# A nanobody against a DUF5615 domain

The binder covers a helix and a neighboring strand, with nearby loops, on a DUF5615 domain-containing protein from the Terrabacteria group.

Target: MRLLLDAHFDPAVARTLRERGHDVMAAVDLGPEVYQASDAELLEFAAAESRALVTRNVRDFVLLHAEWLAQERSHAGIILVHTRTIPQGERGAEIRALERLLRKPPAVDLADSVIWLRP

Starting nanobody: QVQLVESGGGLVQPGGSLRLSCAASGIDSDVVIPGWYRQAPGKQRELVARSFDDGDTYYADSVKGRFTISRDNDKSTVYLQMNSLKPEDTAVYYCNILWLDDETGFLLASWGQGTQVTVSS

In silico complex, binder last:
Amino acid sequence: MRLLLDAHFDPAVARTLRERGHDVMAAVDLGPEVYQASDAELLEFAAAESRALVTRNVRDFVLLHAEWLAQERSHAGIILVHTRTIPQGERGAEIRALERLLRKPPAVDLADSVIWLRP
Amino acid sequence: QVQLVESGGGLVQPGGSLRLSCAASGIDSDVVIPGWYRQAPGKQRELVARSFDDGDTYYADSVKGRFTISRDNDKSTVYLQMNSLKPEDTAVYYCNILWLDDETGFLLASWGQGTQVTVSS
């Protein structure tokens, strides 16, 4: 499973997961064309790289997902992080939840799917 | 088994009002994100309104200020109040509910069969 963290994540989260052998990138490390991209452009980039997009922007990515399905456009998955369950800025909690998912991924492919990250 | 049943459609004159209802059964989830789509003849299905888990809402620009999505969680029912109706609102309206499957973590989608709304003088 390959991940892209949106620009609201601290790049240290991606770095720590990479040091542990996971294929995780942070948008803030990929230059302004990625971290300043619109939500649609970011999802396009993630899809082209076969990365599931990790985001806290629940509203906009639920809407974008529904739009893409209606247009028969494909993505490699969207992983929603709820601030009430994993507070923003809690890097340890973010790392633990993401690594748990990476070590035991769903049996079903994440393509064209939206999932909630479990704490 | 998830089942969504829409009602409240019909024929109405321009400027009139309708209230669509969507009765949901079989959803056992803490995260429920209901919405309404519509499809006019020869057009793609479009999202009209959505109610998010945190109380935020979305409305298509063409319906802002005229349509209101609401829910009654005790009745497992979603509503679309449609005011100041125009001929351009003529479409089949579909209830759509996104909901969390607690076992898998997946956000699943369920659809109703649709209800016809016709705005004609």

Numbering is sequential along each chain, not an antibody scheme. Initially, the binder's CDR2 lies against target helix residues R59, V62 and L63, while CDR3 runs along target strand residues S113 to W116. All complexes are modeled and all binding outcomes predicted, not measured. Each round makes substitutions in the template, the best design so far.

## CDR2 and the helix

How does F52W in CDR2 fare?

Result: The calculation disfavors it. Like phenylalanine, tryptophan rests on target R59, V62 and L63, but other links disappear: binder V31 to target W116, D53 to target R84, and T57 to target R59. Despite some new contacts, the larger ring may unsettle its neighbors.

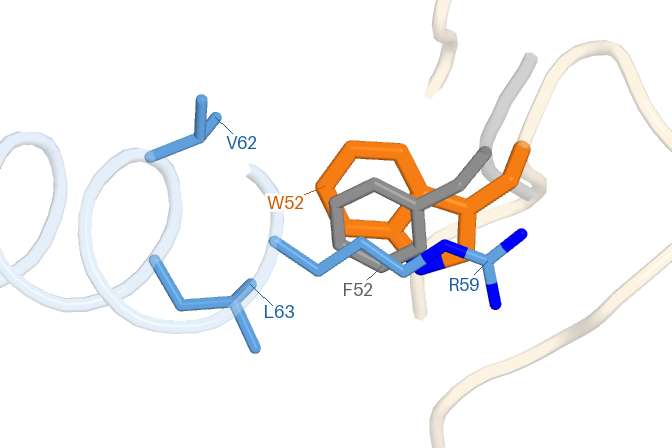
F52W beside target R59, V62 and L63, with the old side chain gray, the new one orange and target residues blue. In every panel, a dashed line is a polar contact in that particular model; the text counts only contacts that most of the models share.

What does R50W in CDR2 do?

Result: It underperforms in silico. Arginine only grazes target V62 and L63, whereas tryptophan packs against target L63 and A66. However, binder F52 loses target V62, and the V31 and D53 contacts vanish again, suggesting that the added bulk displaces useful interactions.

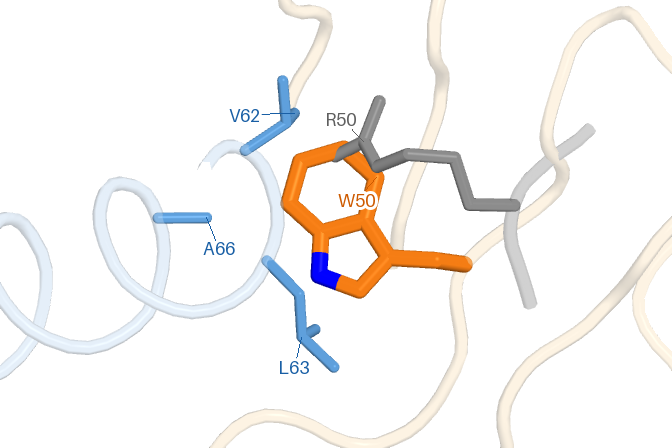
R50W near target V62, L63 and A66.

What comes of T57R+G105L, in CDR2 and CDR3?

Result: The predicted effect is neutral, and the template stays. Binder position 57 gives up its backbone hydrogen bond to target R59. Leucine keeps glycine's backbone bond to target W116 and adds packing on target R118. The changes may offset each other, or both may matter little.

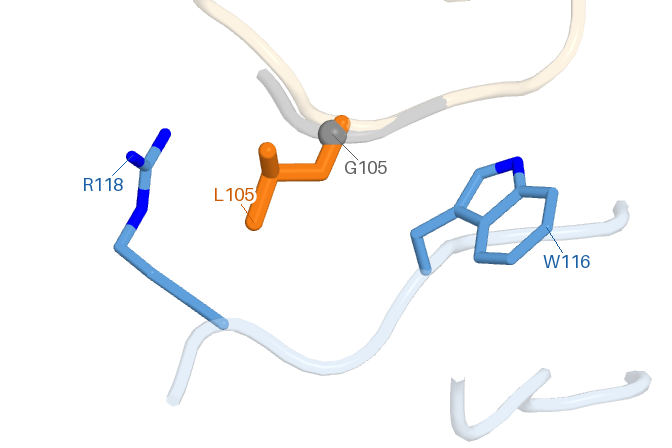
G105L beside target W116 and R118.

## CDR3, the strand and the adjoining helix

What is the effect of L100F in CDR3?

Result: It is strongly favored by the calculation and becomes the template. Leucine reaches only target W116, while phenylalanine also meets target L80 and I115. The broad ring probably fills this hydrophobic patch more completely.

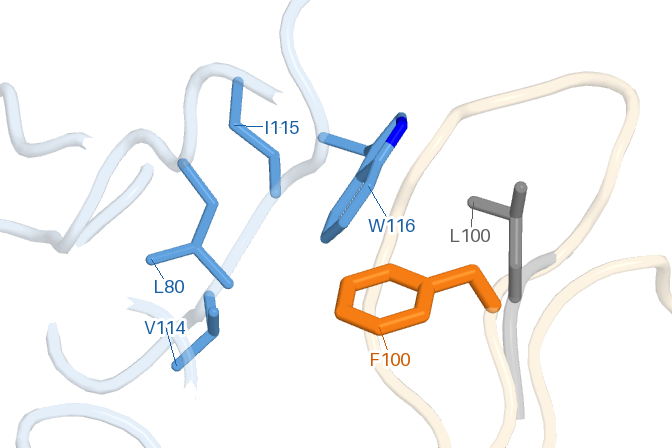
L100F among target L80, V114, I115 and W116.

How does F52Y+L107D, in CDR2 and CDR3, compare?

Result: It underperforms badly in silico. Tyrosine loses target L63, and aspartate holds neither leucine's packing nor its backbone hydrogen bond with target V114. The pose shifts, and binder G105 loses its bond to target W116. A charge facing the nonpolar strand is a plausible cause, though tyrosine may share the cost.

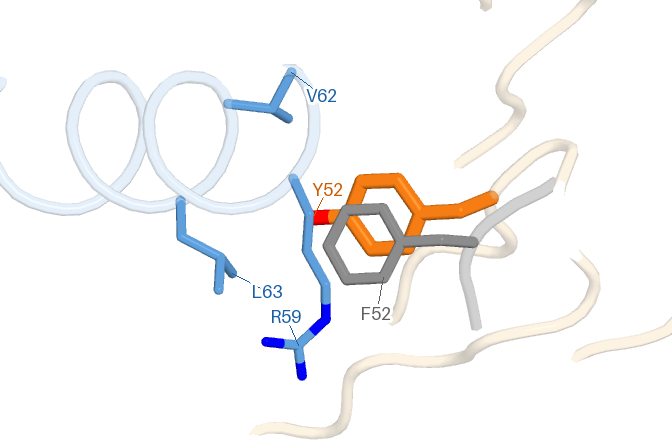
F52Y beside target R59, V62 and L63.

What happens with L107P?

Result: The predicted effect is strongly negative. Binder L107 packs and pairs its backbone with target V114, but the proline variant yields no reliable pose. Proline lacks an amide hydrogen and constrains the backbone, so it may disrupt that pairing.

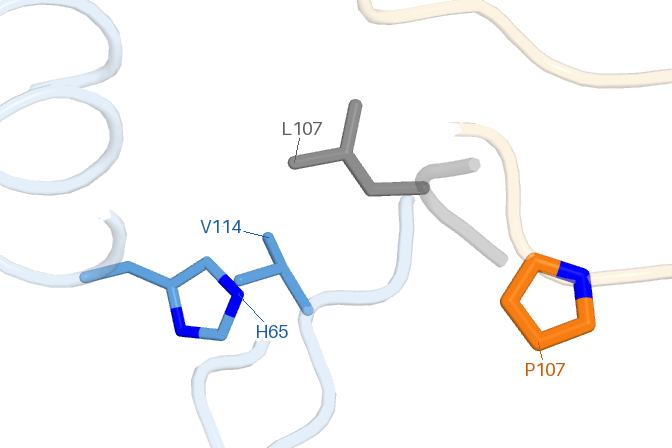
L107P, laid onto the earlier pose, near target H65 and V114.

What does G105L+F106K in CDR3 do?

Result: The calculation strongly disfavors the pair. Leucine retains the backbone bond and packs against target W116 and R118. Binder F106 spans target P106, L110, S113 and I115, but lysine keeps only I115. Since G105L appeared in a neutral pair earlier, replacing the ring with a charged chain is the likelier problem.

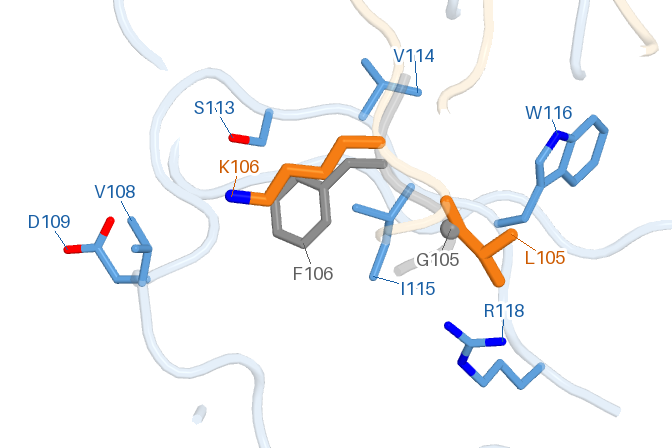
G105L+F106K along target V108, S113, I115, W116 and R118.

How does F106M fare?

Result: It underperforms by a wide margin in silico. Methionine touches target V108 and I115 but misses target P106, L110 and S113. Hydrophobicity alone seems insufficient here; the site appears to suit a flat, rigid ring.

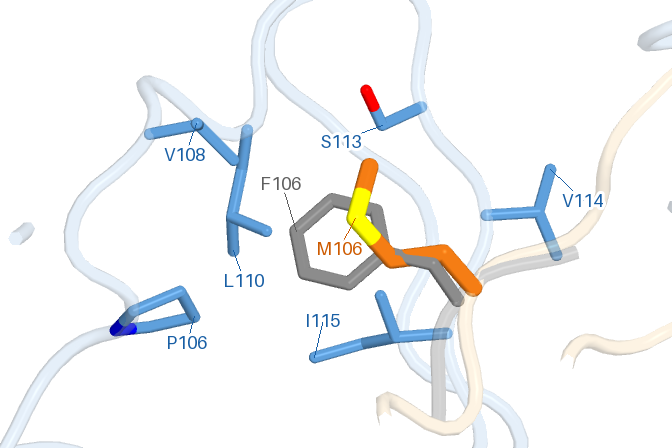
F106M among target P106, V108, L110, S113 and I115.

## The helix face and the strand edge

What comes of F52R in CDR2?

Result: The predicted effect is large and negative. Arginine loses phenylalanine's packing with target V62 and L63 and brings a positive charge close to target R59. Lost nonpolar contact and repulsion probably both contribute.

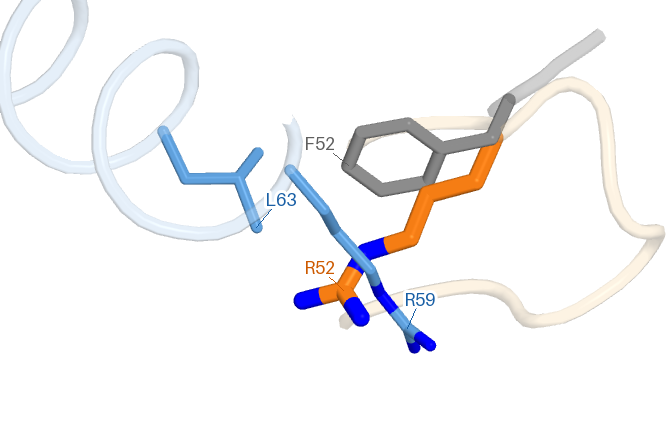
F52R near target R59 and L63, with the old binder laid onto the new pose.

What is the effect of F100L+L107I in CDR3?

Result: The pair is heavily disfavored by the calculation. Leucine at binder position 100 drops target L80 and I115, keeping W116. Isoleucine preserves both interactions with target V114 and adds target W116. Undoing the earlier L100F gain could explain the decline, leaving isoleucine's own effect unknown.

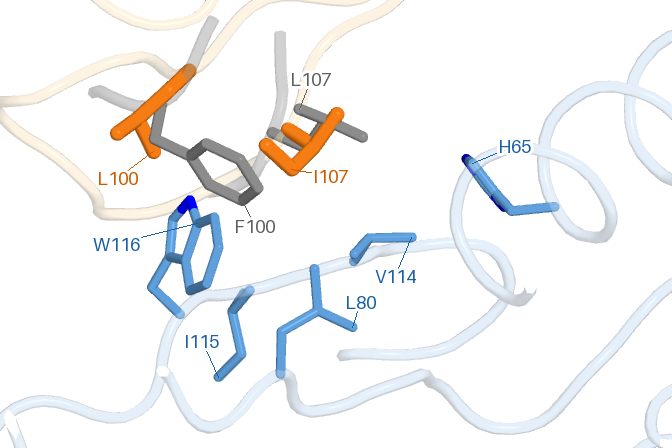
F100L+L107I near target L80, V114, I115 and W116.

What happens with G105W in CDR3?

Result: It performs about level with the template in silico and is not carried forward. The backbone bond to target W116 persists, and the ring adds contact with target R118. This position evidently has room for bulk, but leaning on arginine brings no clear predicted gain.

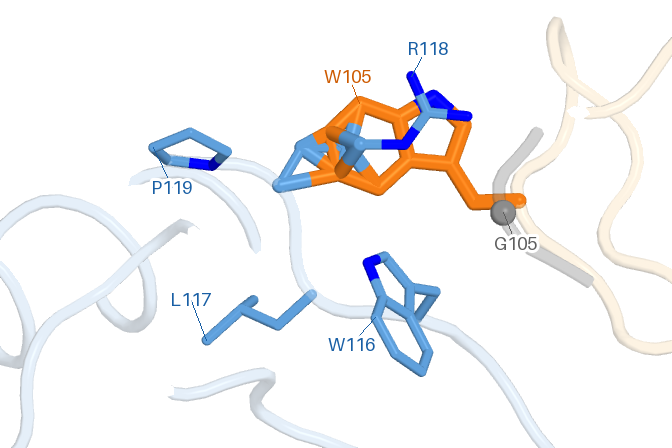
G105W beside target W116, L117, R118 and P119.

## The three CDRs across helix and strand

How does I33F in CDR1 compare?

Result: It outperforms in silico and joins L100F in the template. Isoleucine hardly reaches target V62, whereas phenylalanine settles against target V58 and V62. Its longer reach likely closes a gap over these nonpolar helix residues.

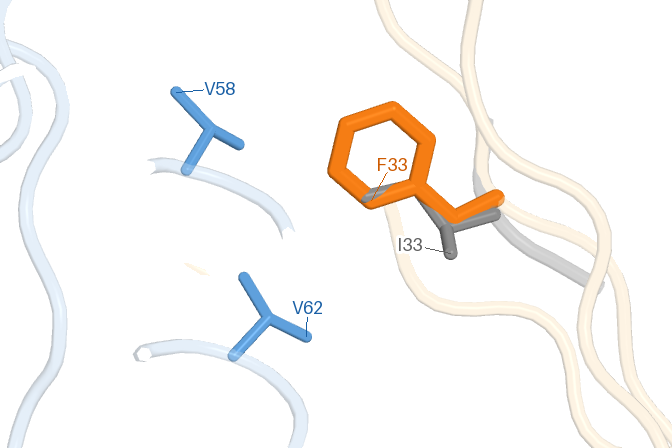
I33F against target V58 and V62.

What does L98W in CDR3 do?

Result: The calculation disfavors it sharply. Leucine only brushes target V62, while tryptophan packs against target H65 and L69. These added contacts do not explain the decline; the ring may simply be too large for the space.

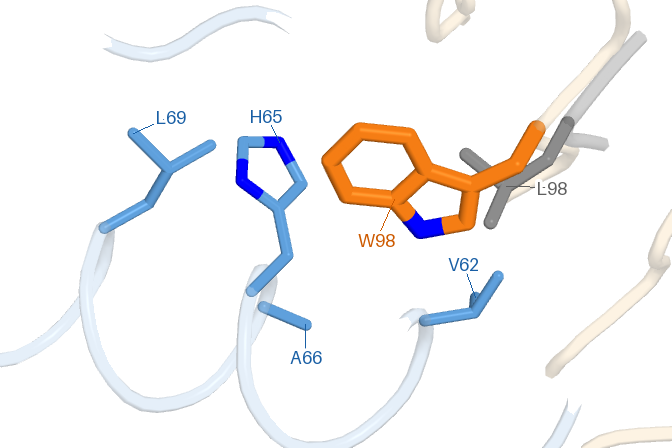
L98W near target V62, H65, A66 and L69.

How does Y58K+F100S, in CDR2 and CDR3, fare?

Result: The predicted effect is negative. Lysine still touches target L63, as tyrosine does. Serine trades packing on target L80 and W116 for a hydrogen bond to W116, and binder V31 and F33 also lose contacts. Uncovering the hydrophobic patch would fit the earlier results at position 100, although lysine may contribute.

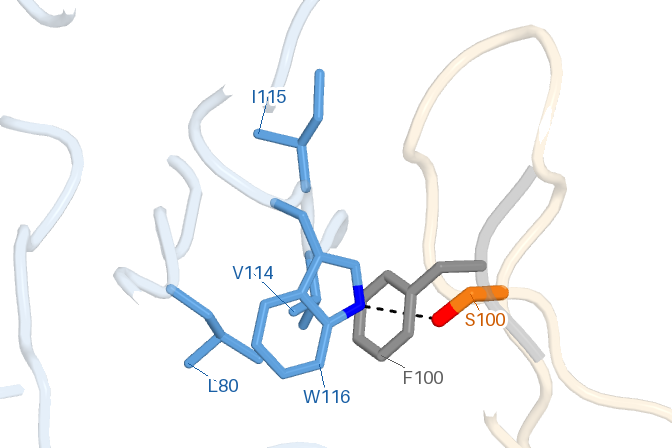
F100S near target L80, V114, I115 and W116.

What comes of F52E+D54W in CDR2?

Result: It falls far behind the template in silico. Glutamate forms a salt bridge with target R59 but gives up target V62 and L63. Tryptophan touches target V58 at the expense of the template's salt bridge from D54 to target R84, and the pose moves. The new charge pair apparently cannot offset these losses, whose separate costs are unknown.

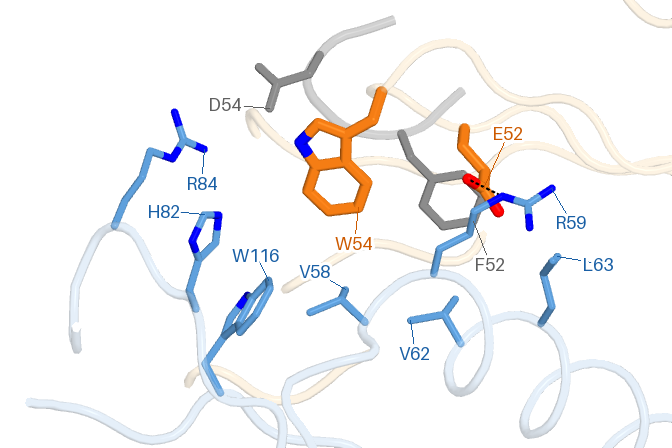
F52E+D54W near target V58, R59, V62, L63 and R84.

What is the effect of D53L+G105I, in CDR2 and CDR3?

Result: The calculation favors the pair, which enters the template. By this round binder D53 only skims target H82, whereas leucine packs against target H82 and W116. Isoleucine keeps the backbone bond to target W116 and adds target I115. Binder F100 exchanges target L80 for V114, and binder D102 swaps a backbone hydrogen bond for a salt bridge with target R118. Fuller nonpolar coverage probably helps, but neither substitution can be credited alone.

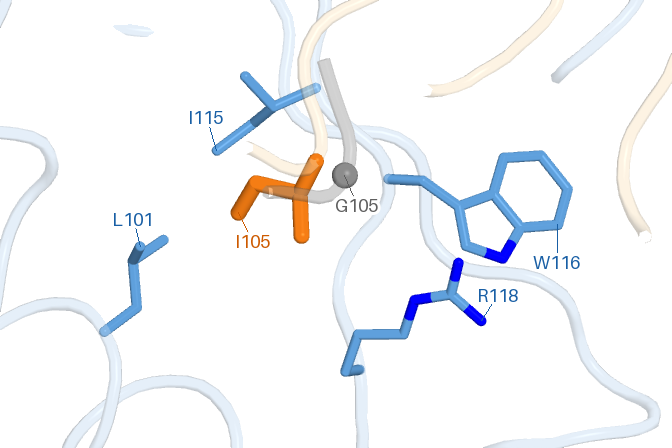
G105I near target L101, I115, W116 and R118.

## The whole interface

The best design carries I33F+D53L+L100F+G105I. It far outperforms the starting nanobody in silico, and its interface is modeled with confidence.

Final nanobody: QVQLVESGGGLVQPGGSLRLSCAASGIDSDVVFPGWYRQAPGKQRELVARSFLDGDTYYADSVKGRFTISRDNDKSTVYLQMNSLKPEDTAVYYCNILWFDDETIFLLASWGQGTQVTVSS

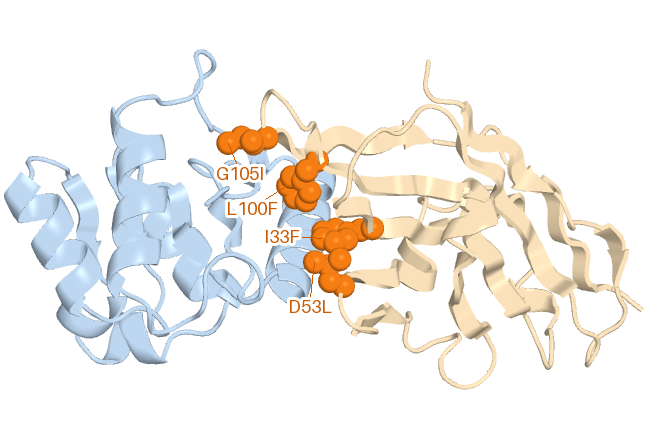
The final complex, with the target pale blue, the binder pale orange and side chains that differ from the start as orange spheres.

The predictions favor nonpolar coverage of both helix and strand. Phenylalanine suits binder positions 33 and 52, over target V58, V62 and L63; position 100, against target I115 and W116; and position 106, between the strand and target P106 and L110. They also favor keeping the backbone pairing of binder 105 with target W116 and of binder L107 with target V114. Leucine at binder 53 and isoleucine at 105 are supported as a pair. Around this core, binder D54, D56 and D102 meet target R84, R59 and R118, though their individual value is untested.

The calculations argue against tryptophan at binder 50, 52 or 98, proline at 107, and giving up the rings at 100 or 106. Every design with a charge at binder 52, 106 or 107 is disfavored, although most of those carry a second substitution.